The target is a restriction endonuclease from Streptomyces lonarensis.

Target sequence: MSPTAFEEACAELLVRDGFLDVRRVGGSGDLAADVLARDGEGRRVVVQCKRYLSPVGSGHLQRFNGTAVPEHGADLAVMVGLSGFTAPARAFAARHGIALVGDEELARWAVGTPLRAVLARPPDGGG

Starting minibinder sequence: MRRRFSAKEQRRRVRLARLYFKAVFLGGGEDIPRAERREMFGGFFPPELSDEEYERRAARYERIIAAR

The two are predicted to dock like this:
């Protein structure tokens, strides 16, 4: 299955939620962004999508942290992990202000909860 | 056309969505009945879609599963 389909689904959800200028960023793997968007206040949203069978580890967060702001000017950096994130990854994201959409958050997002509401209700510490 | 769901129904839809998206995007799936899959997609697409357009877009994801 193509990783493009997962990125397209995330872009589709952003459009549903009223984000503007939503577009996929093809072929820029070393820049660590898959979808770019703007919120209603013009702030830049940078999204990276990880379609892994197992939880995303902190190394991926470290790389994303190094590119989201300096390369893409992110006001909001979001990583979407189809199978969630490890505890070290979540701790890193919290320290560096990276928003995480794990498997639980993605499911809520997919059935109608807007992204901002999904991110406003962080998971219990175990998740 | 989206339906309103109780809190219990919404929790069930979230549980099913979690399983369904893994099946769609990672392979290996849960056998979720068609009526439940449609209900799960009730909030995935923009609210202004007609029932026909909604079904058409949802069918794209069903084809991804079927192609595995």

Nothing here comes from a binding experiment; every structure and every outcome is a prediction.

What happens when the binder changes Y to M at position 20 and F to L at position 21?

Prediction: The variant outperforms the starting design in silico and becomes the current lead. Both positions lie in the binder's first helix. F21 rests against target A110, while L21 also reaches target L106 and A107. Position 20 makes no lasting contact with either side chain. The branched leucine may fit this nonpolar patch better than a flat ring does, although the two mutations are not tested separately.

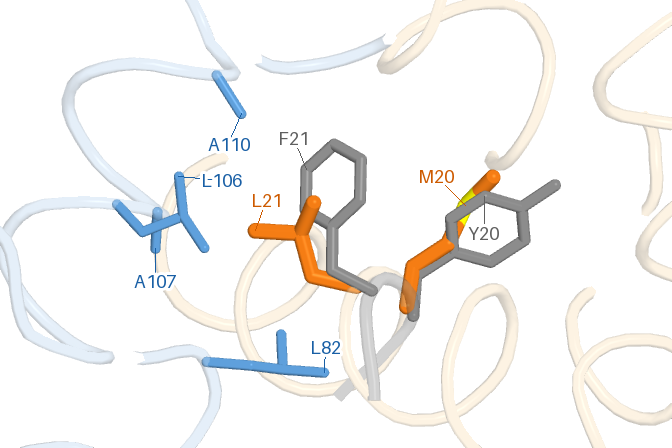
F to L at position 21 and Y to M at position 20 with target L82, L106, A107 and A110, showing old side chains in gray, new ones in orange and target residues in blue. Here and below, any dashes link polar atoms that lie close in one sampled model; the text goes by what most predictions agree on, which may be fewer bonds.

How does the binder fare with L to M at position 21 and G to F at position 43?

Prediction: The pair is computed to be strongly unfavorable, so the current lead stays. M21 touches target L106 and A110 but gives up A107. In the second helix, F43 keeps the backbone hydrogen bond to target R16 and adds packing against target A110 and V111. Elsewhere, binder K22, F25 and P46 lose contact with target L82, M1 and R16, respectively. Making room for a ring in place of glycine may disturb the wider fit.

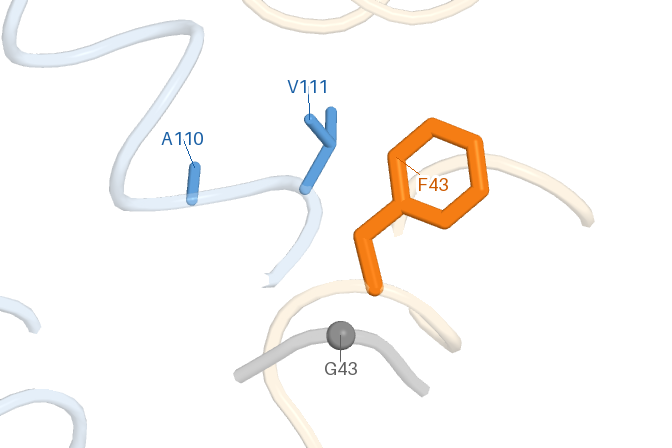
G to F at position 43, beside target A110 and V111.

What about F to H at position 25, together with R to L at position 60?

Prediction: This step underperforms badly in silico and is dropped. In the current lead, F25 of the first helix nestles among target M1, A5, F6, A9 and R51, with its backbone hydrogen-bonded to R51. R60, in the third helix, forms a salt bridge with target E8. The variant cannot be placed reliably on the target, so its contacts are unknown. Histidine is more polar than phenylalanine and leucine has no charge to offer, so either could contribute.

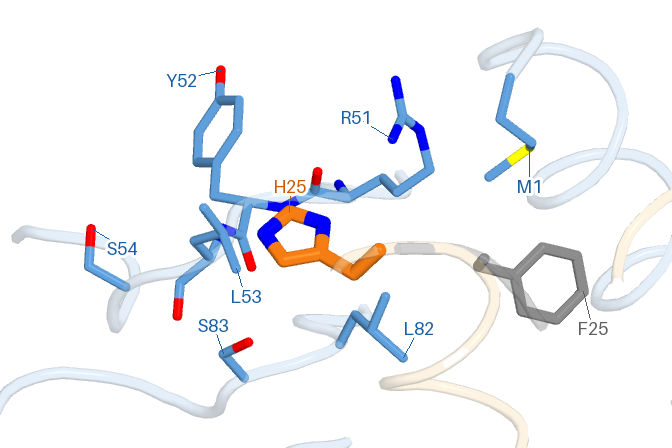
F to H at position 25, overlaid on the earlier design's pose near target M1, R51, Y52, L53 and L82.

What does the single mutation Y to E at position 61 do?

Prediction: The predicted effect is strongly negative, and tyrosine stays. From the third helix, Y61 lies against target A9 and E12 and hydrogen-bonds to the latter. With glutamate there, no trustworthy arrangement of the complex emerges. A likely reason is that the mutation removes the ring's packing while bringing a negative charge close to an acidic target residue.

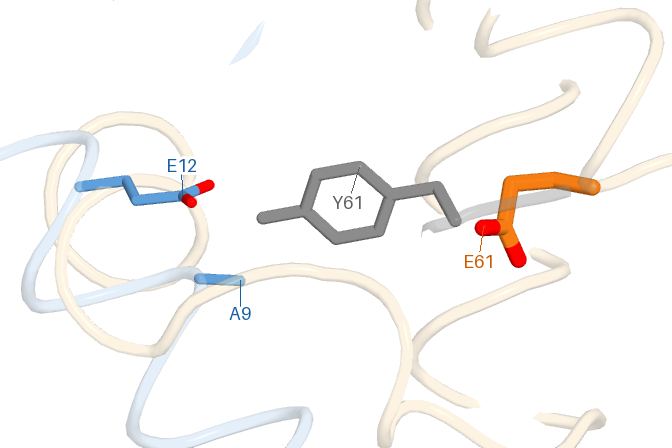
Y to E at position 61, superimposed on the earlier design's pose with target A9 and E12.

Suppose the binder takes F to V at position 25 and P to F at position 46. What follows?

Prediction: The current lead outperforms this variant in silico by a wide margin and is retained. The variant's placement is too uncertain to read contacts from. Valine is probably too short to fill the space F25 occupies by target F6 and R51, and it is less comfortable in a helix. The other mutation removes a loop proline that leans on target R16 and may help hold the loop's shape.

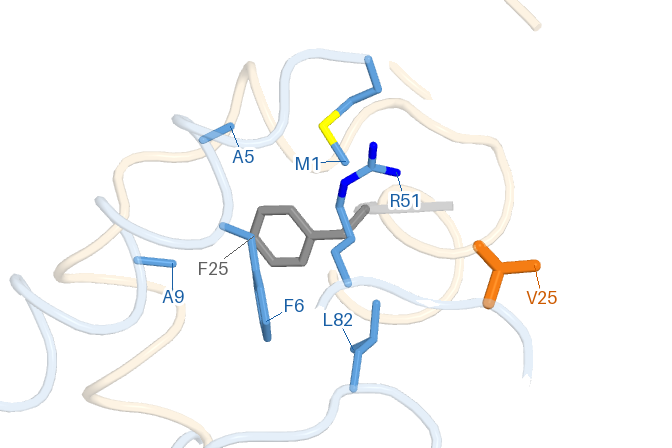
F to V at position 25, laid over the earlier design's pose among target M1, A5, F6, A9, R51 and L82.

Does L to F at position 26 help or hurt?

Prediction: It is computed to be unfavorable, so leucine remains. L26, in the first helix, touches target R51, L53 and L82. Phenylalanine keeps these partners and adds target Y52, but binder K22 loses target L82 and binder F25 loses target M1. The larger ring seems to gain its contact at its neighbors' expense.

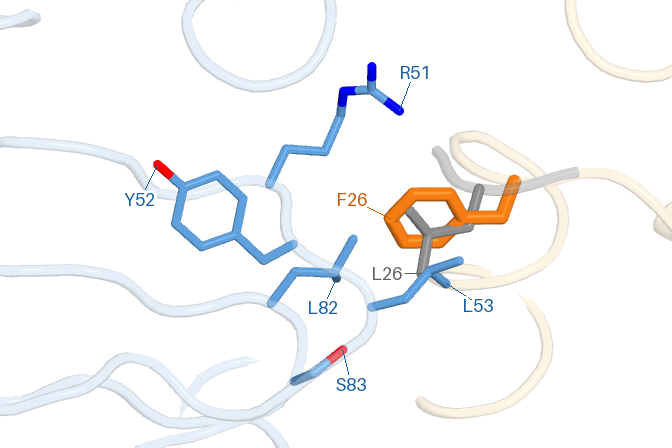
L to F at position 26, with target R51, Y52, L53, L82 and S83.

What comes of R to A at position 18, combined with G to N at position 27?

Prediction: The predicted effect is negative, and neither mutation is kept. R18, in the first helix, forms salt bridges with target D103 and E104 and rests on target A107, whereas alanine only grazes A107. Loop position 27 has no stable contact before or after. The binder shifts, losing the hydrogen bond from its R13 to the backbone of target V111, along with packing by binder L21 on target A110 and binder K22 on target L82. The charge pairing plausibly helps hold this helix in place.

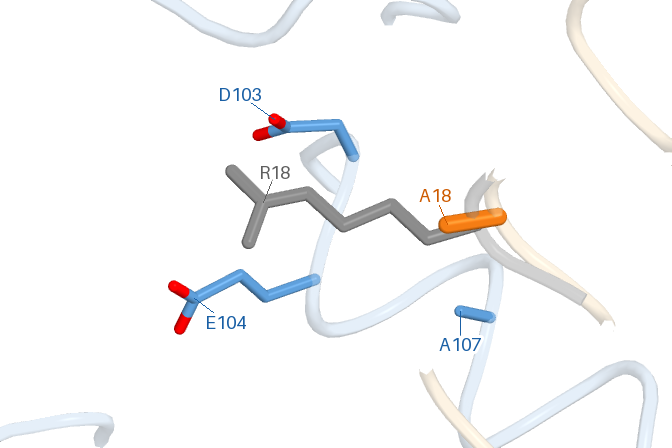
R to A at position 18, facing target D103, E104 and A107.

How do D to E at position 31 and G to K at position 42 affect the design?

Prediction: Together they are computed to be favorable, and both enter the current lead. Neither loop position 31 nor second-helix position 42 holds a steady contact with the target, before or after. Nearby, binder F44 picks up packing with target E12 and a hydrogen bond between its backbone and that of target A110, while binder K22 and I64 let go of target L82 and A5, respectively. The contacts do not clearly explain the gain, though replacing a flexible glycine may steady the helix.

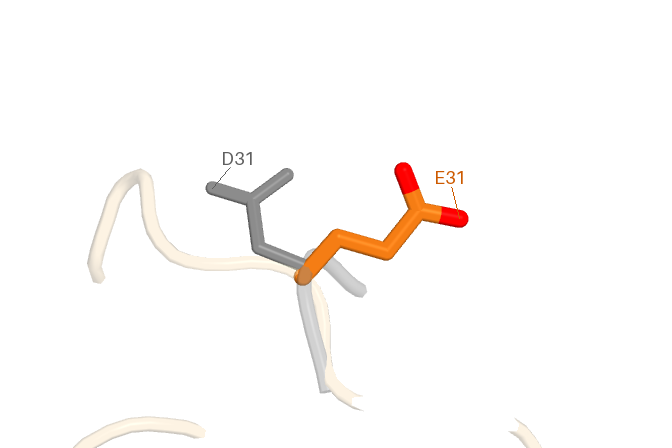
D to E at position 31, with no target residue near enough to draw.

What is the result of F to Y at position 45 and R to M at position 60?

Prediction: The variant underperforms heavily in silico and is set aside. In the loop, F45 brushes target E12 and R16, and Y45 brushes only E12. M60 trades the salt bridge with target E8 for packing against target A9 and E12. Binder I64 gains target A5, but binder G43 loses its hydrogen bond to target R16, and binder R13 and F44 lose packing with target V111 and A9, respectively. Nonpolar contact may be a poor substitute for a positive charge beside this acidic stretch.

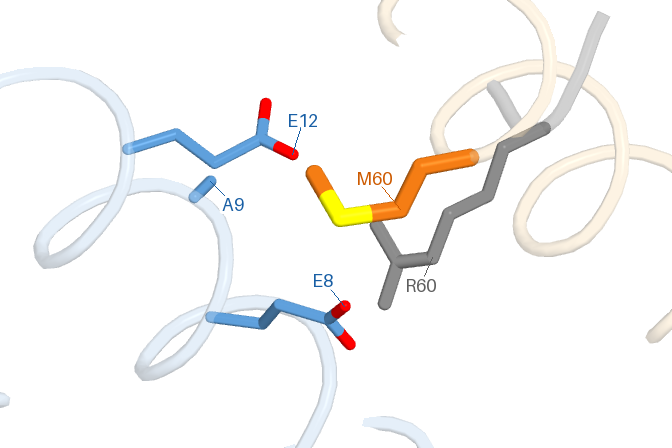
R to M at position 60, alongside target E8, A9 and E12.

What if the third helix receives R to A at position 57 and I to L at position 64?

Prediction: This step has a large negative predicted effect, leaving the current lead unchanged. R57 only skims target E12, and alanine has no regular partner. L64 settles against target A5, where I64 lightly touches target M1. Farther off, binder F44 loses its packing with target E12 and L13 and its backbone hydrogen bond to target A110. These peripheral mutations may act by changing how the second helix sits.

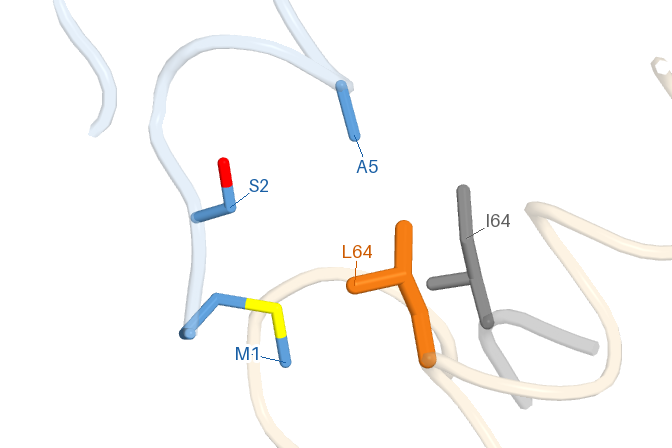
I to L at position 64, near target M1, S2 and A5.

How does the first helix respond to L to K at position 21 and F to I at position 25?

Prediction: The combination is computed to be highly unfavorable and is not carried forward. L21 sits against target L106 and A107 in the current lead, and F25 fills the site around target F6. The variant finds no dependable position. Lysine would bring a charge to a nonpolar patch, and isoleucine lacks the ring's broad face, so both are plausible causes.

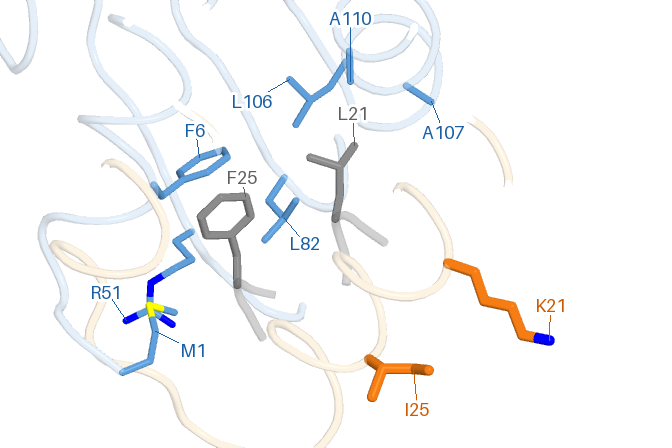
F to I at position 25 and L to K at position 21, overlaid on the earlier design's pose with target F6, R51, L82, L106, A107 and A110.

And if F to V at position 25 is paired with G to A at position 43?

Prediction: The pair underperforms severely in silico and is discarded. The modelled complex is too uncertain to show whether the backbone hydrogen bonds from binder positions 25 and 43 to target R51 and R16 survive. Valine at 25 now fares poorly with different companions, which casts suspicion on the loss of phenylalanine without clearing the alanine.

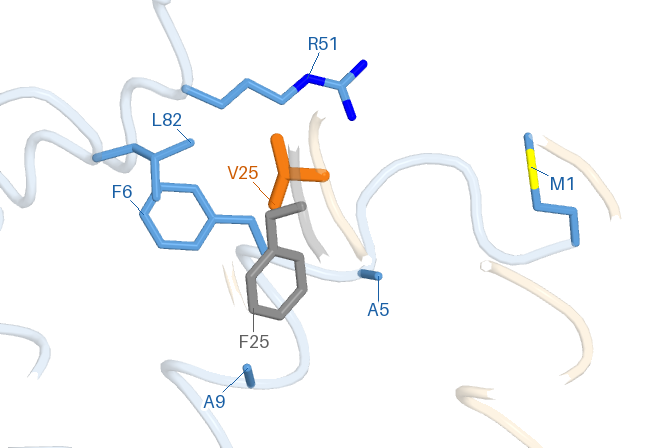
F to V at position 25, with target M1, A5, F6, A9, R51 and L82.

What does M to F at position 40 do on its own?

Prediction: The predicted effect is positive, and F40 joins the current lead. Methionine in this second-helix position hardly reaches target A110, while phenylalanine packs against it. A rigid ring may cover the small alanine more effectively than a flexible chain. The gain comes even though binder L21, F25 and F44 lose contact with target A107, M1 and E12, respectively.

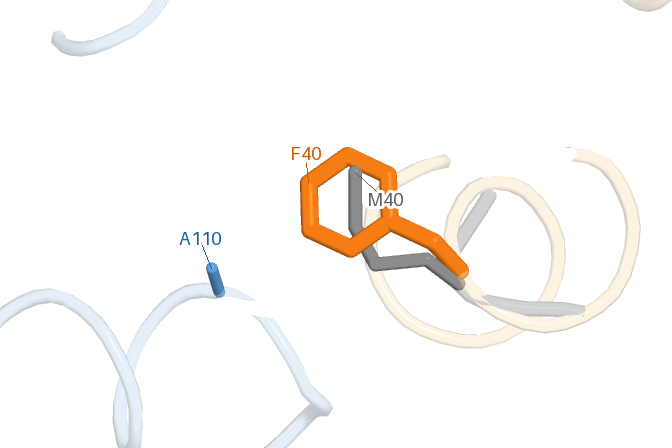
M to F at position 40, next to target A110.

Where do F to M at position 40 and P to D at position 46 take the design?

Prediction: They are computed to be very unfavorable, so F40 and P46 stay. M40 fails to maintain contact with target A110, and D46 only grazes target R16, which the proline packs against. Binder F44 also loses its backbone hydrogen bond to target A110, although binder L26 gains target R51 and binder I64 gains target A5. Undoing the previous step probably explains part of the loss, and the aspartate forms no compensating salt bridge.

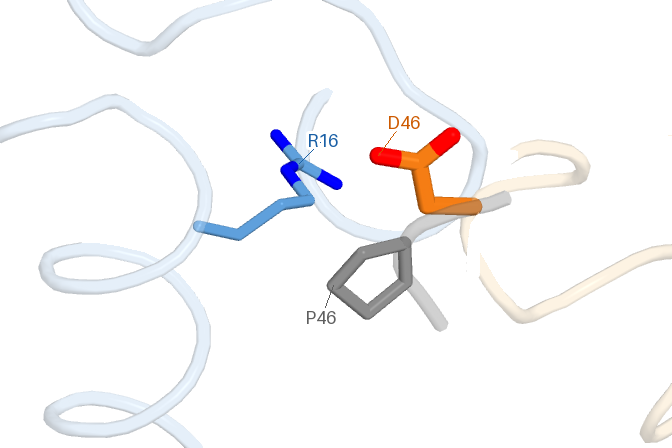
P to D at position 46 beside target R16, with the old binder laid onto the new pose.

What happens with F to L at position 44 alongside P to D at position 46?

Prediction: In silico, the variant greatly underperforms the current lead, which stands. L44, in the second helix, retains packing with target L13 and A110 and the backbone hydrogen bond to A110, but no longer reaches target A9. D46 again makes only glancing contact with target R16. Aspartate is common to this step and the preceding one, suggesting that proline's shape matters more here than an opposite charge, though the smaller leucine may contribute.

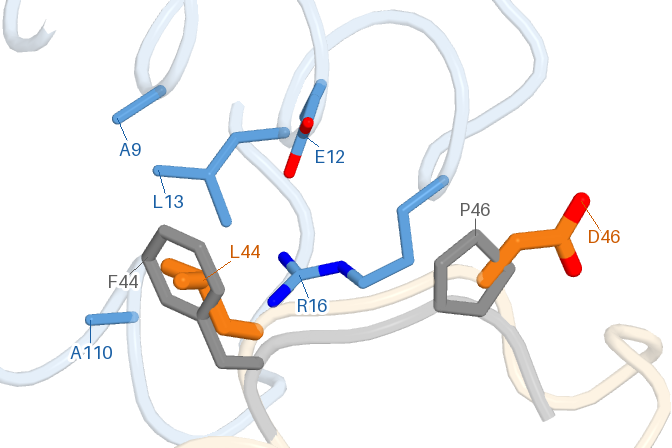
F to L at position 44 and P to D at position 46, with target A9, E12, L13, R16 and A110.

How do F to Y at position 25 and F to K at position 44 play out?

Prediction: Their predicted effect is sharply negative, and both are rejected. Y25 keeps target A5, F6 and R51, including the backbone hydrogen bond, but loses target A9. K44 holds none of the contacts F44 makes with target A9, L13 and A110. The binder moves, its R13 stops packing against target V111, and its G43 and P46 lose their hold on target R16. A charge at a hydrophobic site is a likely cause, but tyrosine's share cannot be separated.

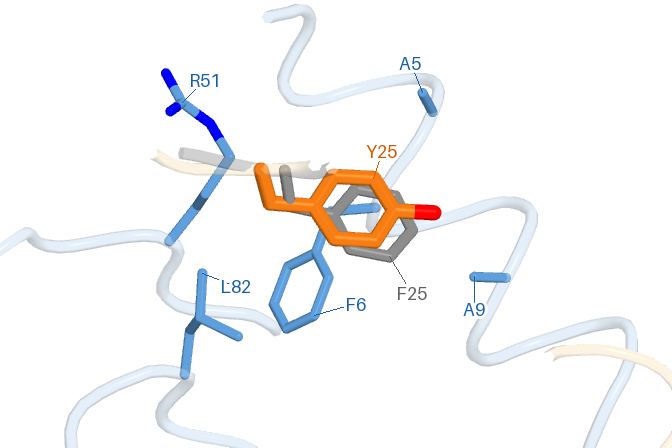
F to Y at position 25, among target A5, F6, A9, R51 and L82.

The best design overall is the current lead, which far outperforms the start in silico and has a confidently predicted interface. It carries Y to M at position 20, F to L at 21, D to E at 31, M to F at 40 and G to K at 42.

Final sequence: MRRRFSAKEQRRRVRLARLMLKAVFLGGGEEIPRAERREFFKGFFPPELSDEEYERRAARYERIIAAR

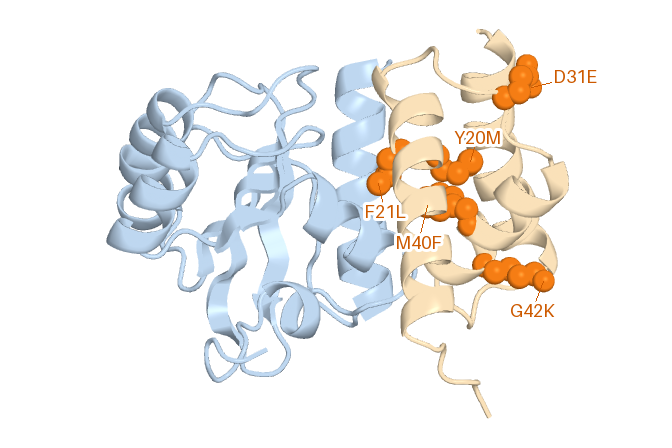
The whole final complex, with the target pale blue, the binder pale orange and side chains that differ from the start as orange spheres.

Against this target, the predictions favor a hydrophobic center: binder F25 against target A5, F6, A9 and R51, binder F44 across target A9, L13 and A110, and binder F40 on target A110. Leucine suits binder position 21, by target L106, and position 26, by target L53 and L82. Around that center they favor polar partners for the target's acids, with binder R18 at target D103 and E104, binder R60 at target E8, and binder Y61 at target E12. Binder G43 and P46 hold target R16, and binder R13 engages target V111.

The predictions argue against glutamate at binder position 61 and phenylalanine at 26. Less directly, because the mutations come in pairs, they disfavor smaller or more polar residues at 25 and 44, added bulk at 43, aspartate at 46, and removal of the salt-bridging arginines. They favor a new contact only when it is worth what the rest of the interface gives up.